Binding the strands and loops of Exosporium protein C

A protein surface that mixes small hydrophobic patches with carboxylates, amides and exposed backbone sets a binder two chemical tasks. It must cover the nonpolar atoms, and it must offer partners to the polar groups that lose water as it does so. The site considered here, formed by strands and loops of Exosporium protein C from Paenibacillaceae, posed both.

Target sequence: MAVLIEHVINVPTPITNGAAIDIPQTPAGQGIALVRVTIPAQYPVNRVQLDATVGLQGIAGIPRVLFRVFRDGTEIYYGLQGIETGLETFSLTSFIAADINVAPGVHDYVLSVEKLGAATQARVIGPIVFTALATA

Starting minibinder, 76 residues: GFSDDDDEDEEVEALMREMLRFMRRFFRRNGGSARARRLVRMFRRMMRAIADDEDLSPAEKRAQLRWNFRMFRRIA

Backbone model:
């Protein structure tokens, strides 16, 4: 039987056009959401499932958006989403990331975006939902 | 009206300085730990990307920097 350690939800904006964040060129990135998870010392064997949903808009060219998730500044996940300015100018991207046997203590998970391709432009327009489910 | 419109770029710089001061205090309060160092490094990199983005107006830069600052304040 699984033990619930913590379920944390961050919703900077729940709607399309609730944000207007220009996505910077790799490698710097822009943080868009954060969740904090505390792992008690009694659960050294654990799982942290991260879920994200992010609304994007392609502004110029065929941008490729790189999503990264950091635990306390260390990258634990990345994924790419292509978008364009024609038929696929709007994207609602959802993904799951997993972190396993996270050390006891307080951890901050940051979701960030950056784009590949200097001649392209993309924007986070919302929604932005980022959650963590820690179990043992 | 008669605001200091010439100072919009200075307002971006001032906000960055405020954020950096806050981050340095956070780092010191946390004993210079590896966790604190990595978090500060990550946020500084993000701030630099915003400041250097030629497609953003000063107002947009301030808004995105404030977005980062809100996240960092939740860490601290």

Nothing was tested at the bench, and all structures and effects on binding were computed.

On binder helix 2, R35 paired with target D72 and D108, while M42 and F43 lay against target V110. On helix 3, Q64 and N68 hydrogen-bonded to target Q30, and W67, M71 and I75 followed the target strand from G31 to L34. Each mutant was made from the best design so far, and every substitution was in the binder.

The R74->Q substitution impaired predicted binding. On helix 3, the arginine had hydrogen-bonded to target N10 and leaned on target L34. The shorter glutamine kept only the L34 contact, and hydrogen bonds to target T74 and Q30 disappeared elsewhere, so the cost may have been spread across the interface.

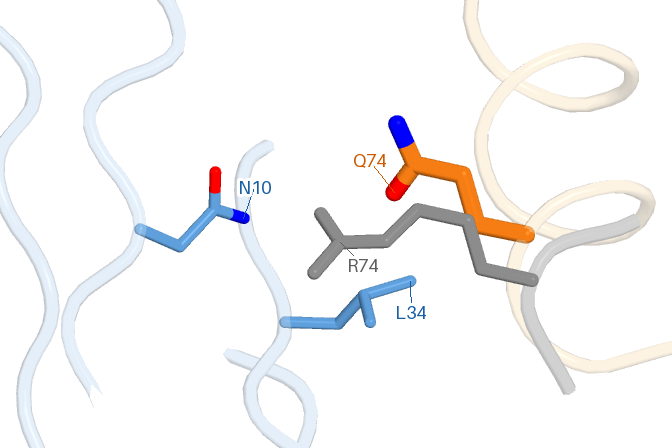
R74->Q, with the old side chain in gray, the new one in orange, and target N10 and L34 in blue. Only one of the repeated predictions is pictured each time, with dashes for its possible hydrogen bonds; the discussion ignores those that don't recur across predictions.

Binding of the F43->Q mutant was predicted to be greatly weakened. The helix 2 phenylalanine had covered target V110, and with glutamine the binder could not be placed reliably. A polar amide was probably a poor partner for the valine's methyl groups.

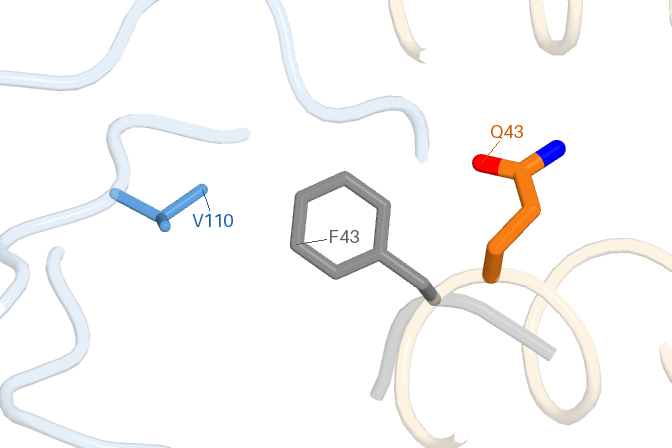
F43->Q beside target V110.

R35->L made the binder bind far worse in the prediction. The arginine had formed salt bridges with target D72 and D108 and a hydrogen bond to the backbone of target V106. Leucine could supply none of these, and no dependable complex emerged. Pairing with the aspartates apparently outweighed any repulsion from nearby target R36.

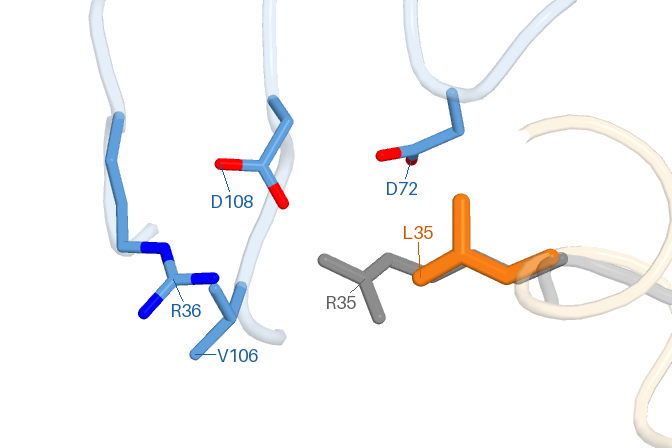
R35->L laid onto the earlier pose, with target R36, D72, V106 and D108.

Introduced on helix 3, N68->L sharply reduced modelled binding. The asparagine had hydrogen-bonded to target Q30, which a leucine side chain of similar size cannot do. The mutant's position was uncertain, but leaving the target amide short of a partner was a plausible cause.

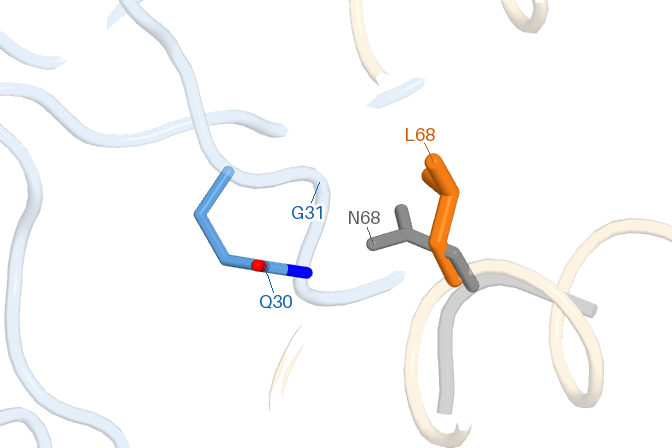
N68->L near target Q30 and G31.

The mutant combining M42->F and M46->Q was much poorer in predicted binding. On helix 2, M42 had touched target F70, G73 and V110, and M46 had lain along target G29 to G31. One flexible nonpolar chain became a rigid ring and the other became polar. With no trustworthy structure, neither could be singled out.

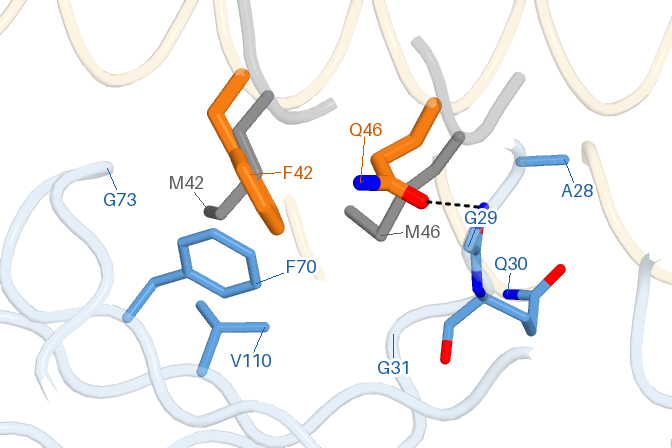
M42->F and M46->Q, with target A28 to G31, F70, G73 and V110.

Together, F43->R, A49->Y and L56->N made computed binding far worse and left the binder's placement unresolved. The original residues had made nonpolar contacts with target V110, A28 and D22, respectively. Putting a charge against the valine echoed the earlier polar substitution at binder position 43, although the bulky tyrosine or the loop asparagine could also have contributed.

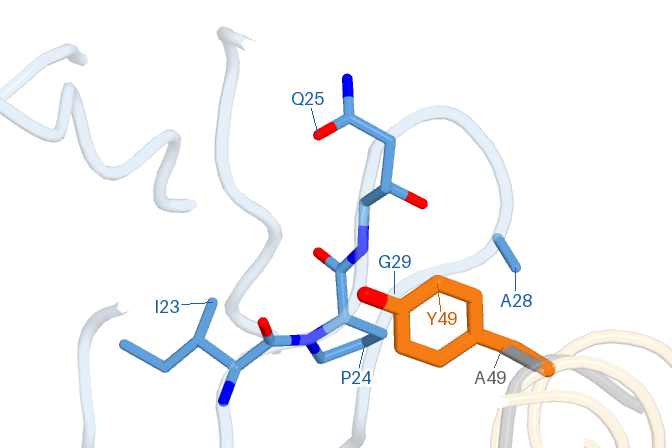
A49->Y laid onto the earlier pose, near target P24, Q25 and A28.

The pair L56->R and Q64->L severely impaired predicted binding. Loop residue L56 had rested against target D22, while Q64 had touched target I21 and hydrogen-bonded to target Q30 and the D22 backbone. No clear binding mode remained. Losing the amide was a likely cost, though the new charge was not tested separately.

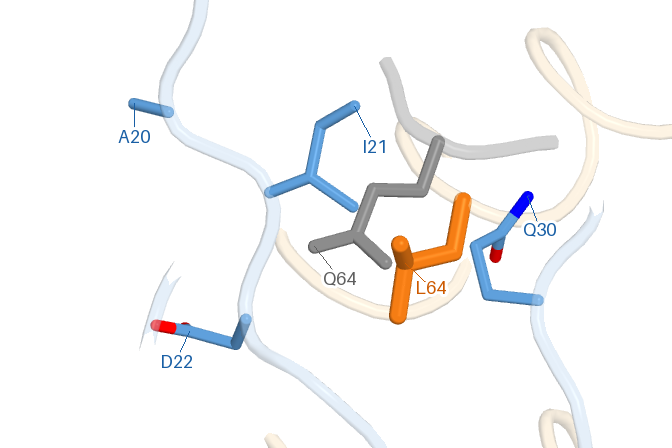
Q64->L among target I21, D22 and Q30.

Predicted binding of the N68->E mutant was far weaker. A longer, charged side chain replaced the amide that had bonded to target Q30, and the resulting geometry was unreliable. Glutamate, like leucine, has no side-chain hydrogen bond donor, which suggested that polarity alone was not enough here.

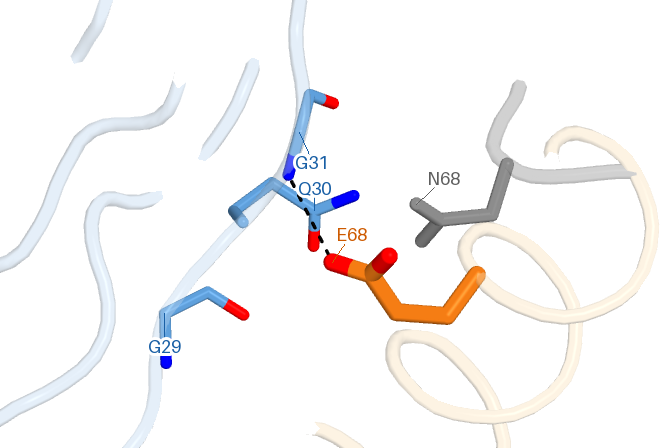
N68->E beside target G29, Q30 and G31.

Q64->E was expected to make the binder bind much worse. Glutamate kept nearly the shape of glutamine, yet no convincing complex was found. A carboxylate could not donate a hydrogen bond to target Q30 or the backbone of target D22, and it may also have been repelled by that aspartate.

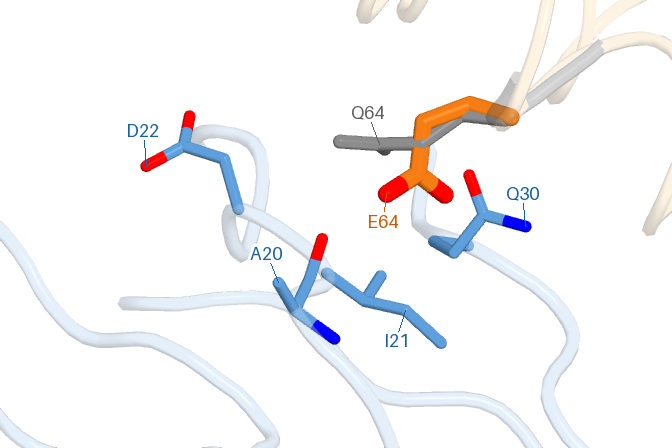
Q64->E laid onto the earlier pose, with target I21, D22 and Q30.

Swapping in I50->T and I75->V lowered modelled binding. Position 50 on helix 2 only grazed target Q30 before and after. The valine on helix 3 kept the contacts with target L34 and D108 and the backbone hydrogen bond to target R36. These local contacts did not explain the decline, but elsewhere M42 lost target G73, A49 lost target A28, and W67 lost its hydrogen bond to the target I32 backbone.

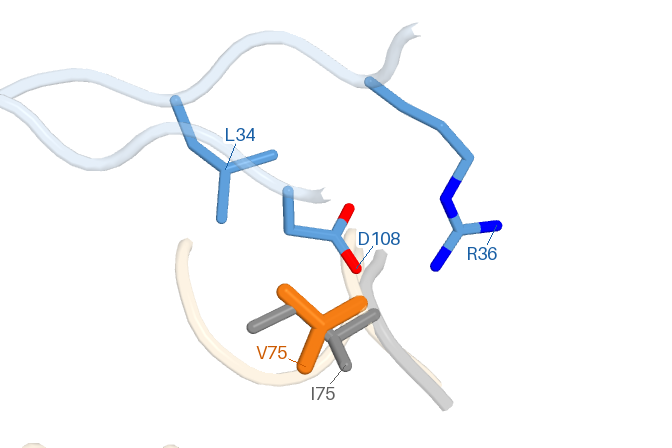
I75->V against target L34, R36 and D108.

The mutant carrying L39->E, D53->E and N68->E was greatly impaired in predicted binding, with no settled orientation. L39 on helix 2 had touched target D72, so glutamate there presumably set acid against acid. Loop position 53, previously close to target D22, stayed negative, and N68->E had already been damaging alone.

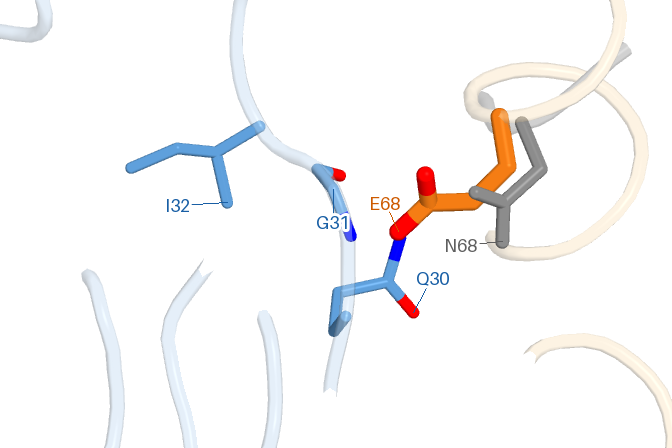
N68->E laid onto the earlier pose, beside target Q30, G31 and I32.

E60->Q with M71->L made the binder bind better in the prediction. On helix 3, E60 had lacked a steady partner, whereas the neutral Q60 hydrogen-bonded to target D22. Leucine covered target G31, I32 and A33 as methionine had, and R74 moved its hydrogen bond from target N10 to the target L34 backbone. Replacing an acid near an aspartate offered a reasonable explanation, although the two substitutions were not separated. Both were carried forward.

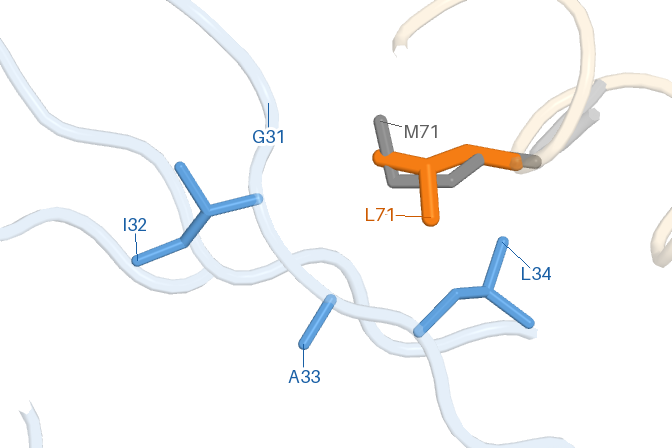
M71->L along target G31 to L34.

Added to this new best design, Q64->A and W67->Y strongly impaired computed binding. Alanine removed the amide that had bonded to target D22 and Q30. The tryptophan had contacted a nonpolar patch including target P12, I21 and I32 and had hydrogen-bonded to the I32 backbone. The complex was too uncertain to show whether tyrosine could do the same.

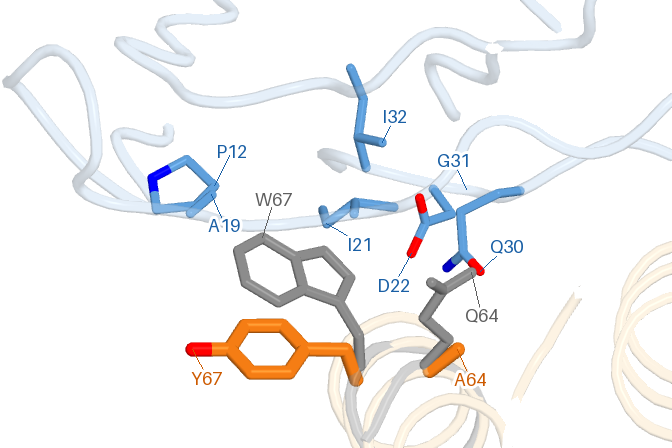
W67->Y and Q64->A laid onto the earlier pose, with target P12, I21, D22, Q30 and I32.

For the L39->R and R74->Y mutant, predicted binding was far poorer. L39 had lain against target D72, and R74 had bonded to the target L34 backbone. An arginine near an aspartate might seem attractive, but no credible arrangement resulted. It may have crowded binder R35, or the tyrosine may have failed to replace the backbone bond.

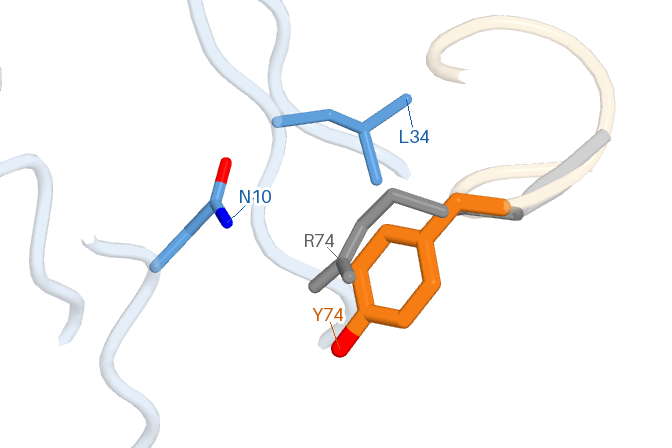
R74->Y laid onto the earlier pose, near target N10 and L34.

L39->F with D53->E made modelled binding much worse and left the docking in doubt. D53 had only brushed target P24, so an aromatic ring too large for leucine's place beside target D72 was one possible cause. Position 39 had never been changed alone, however.

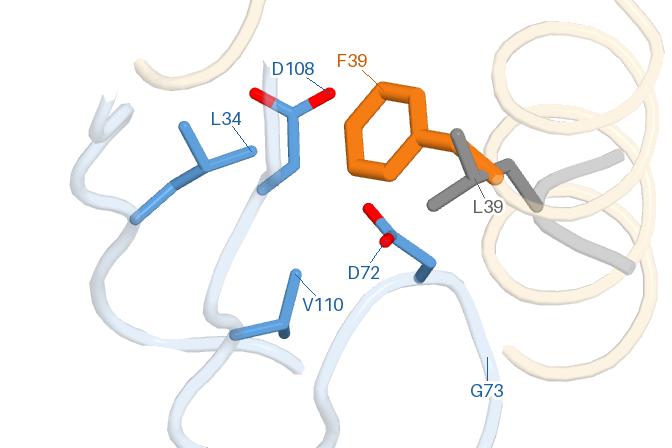
L39->F among target L34, D72, D108 and V110.

Placed in the best design so far, A49->G boosted predicted binding. Removing this helix 2 methyl group nearly abolished the contact with target A28. Elsewhere, I50 reached target P24, R38 reached target G73, and D53 hydrogen-bonded to the target Q25 backbone, while contacts with target V106, G31 and P12 were lost. Glycine usually destabilizes a helix, but here it may have let the helix settle differently against the target loop. The substitution was kept.

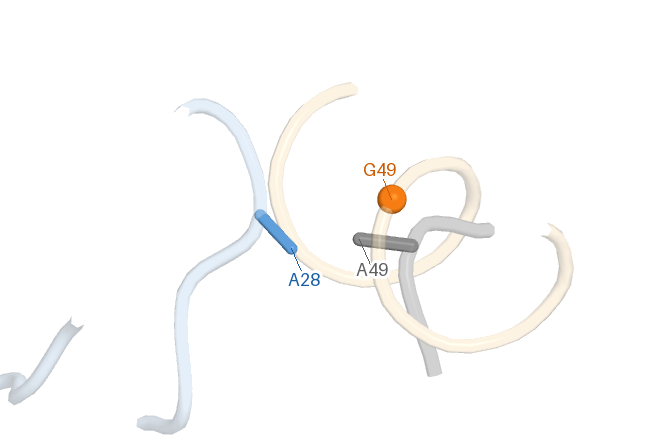
A49->G beside target A28.

Binding of the mutant with R35->Q, M42->L and I50->A was predicted to fall steeply. Q35 hydrogen-bonded to target D72 and the V106 backbone, but the salt bridges were gone. L42 kept target F70 and V110 while losing G73, and A50 no longer reached target P24. The result agreed with R35->L in suggesting a need for positive charge, though all three changes may have mattered.

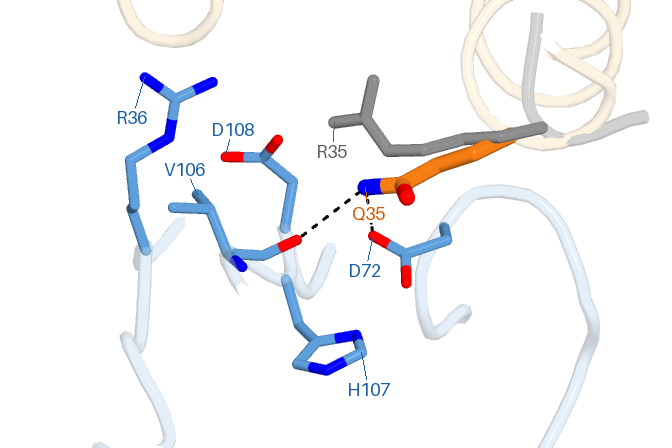
R35->Q with target R36, D72, V106 and D108.

M46->F, Q64->N and W67->I together made the binder bind better in the prediction. M46 had by then touched only target G29, whereas phenylalanine also reached target F70 and S112. N64 preserved the hydrogen bonds to target Q30 and the D22 backbone with a shorter amide. I67 kept target I21 but gave up I32, which binder L71 now contacted. The aromatic contact and retained amide plausibly offset the lost tryptophan, but no single substitution could be credited. All three were kept.

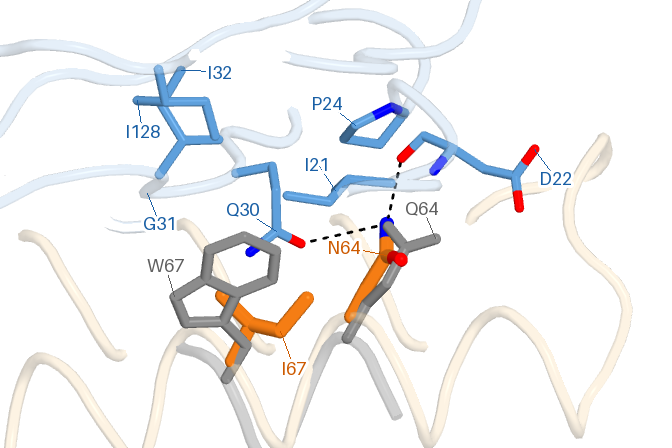
Q64->N and W67->I among target I21, D22, Q30 and I32.

That mutant was the best design overall. It carried M46->F, A49->G, E60->Q, Q64->N, W67->I and M71->L, and was predicted to bind far better than the start, with a confidently modelled interface.

Final sequence: GFSDDDDEDEEVEALMREMLRFMRRFFRRNGGSARARRLVRMFRRFMRGIADDEDLSPAQKRANLRINFRLFRRIA

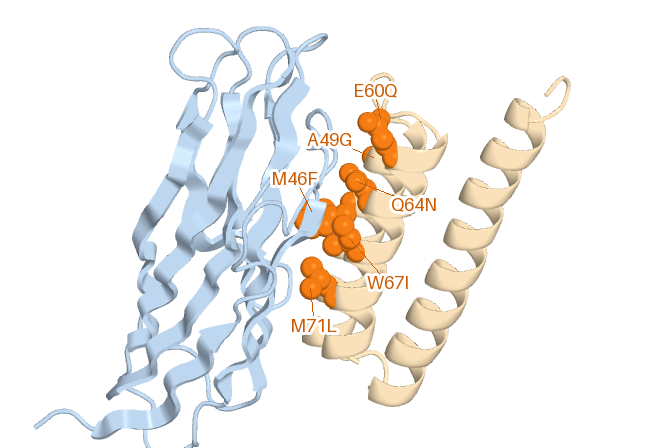
The final complex, with the target in pale blue, the binder in pale orange, and side chains that differ from the start as orange spheres.

On binder helix 2, the predictions favored arginine at 35 to pair with target D72 and D108, leucine at 39, and nonpolar M42, F43 and F46 over the patch formed by target F70 and V110. Glycine at 49 and isoleucine at 50 suited the target loop from P24 to A28. On helix 3, they favored neutral amides at 60, 64 and 68 facing target D22 and Q30, with aliphatic side chains at 67, 71 and 75 along target I21 and G31 to L34, and arginine over glutamine at 74. They disfavored removing the charge at 35, making 43 polar, and replacing the amides at 64 and 68 with either acids or hydrocarbons. Preferences at positions changed only in combination remained less certain.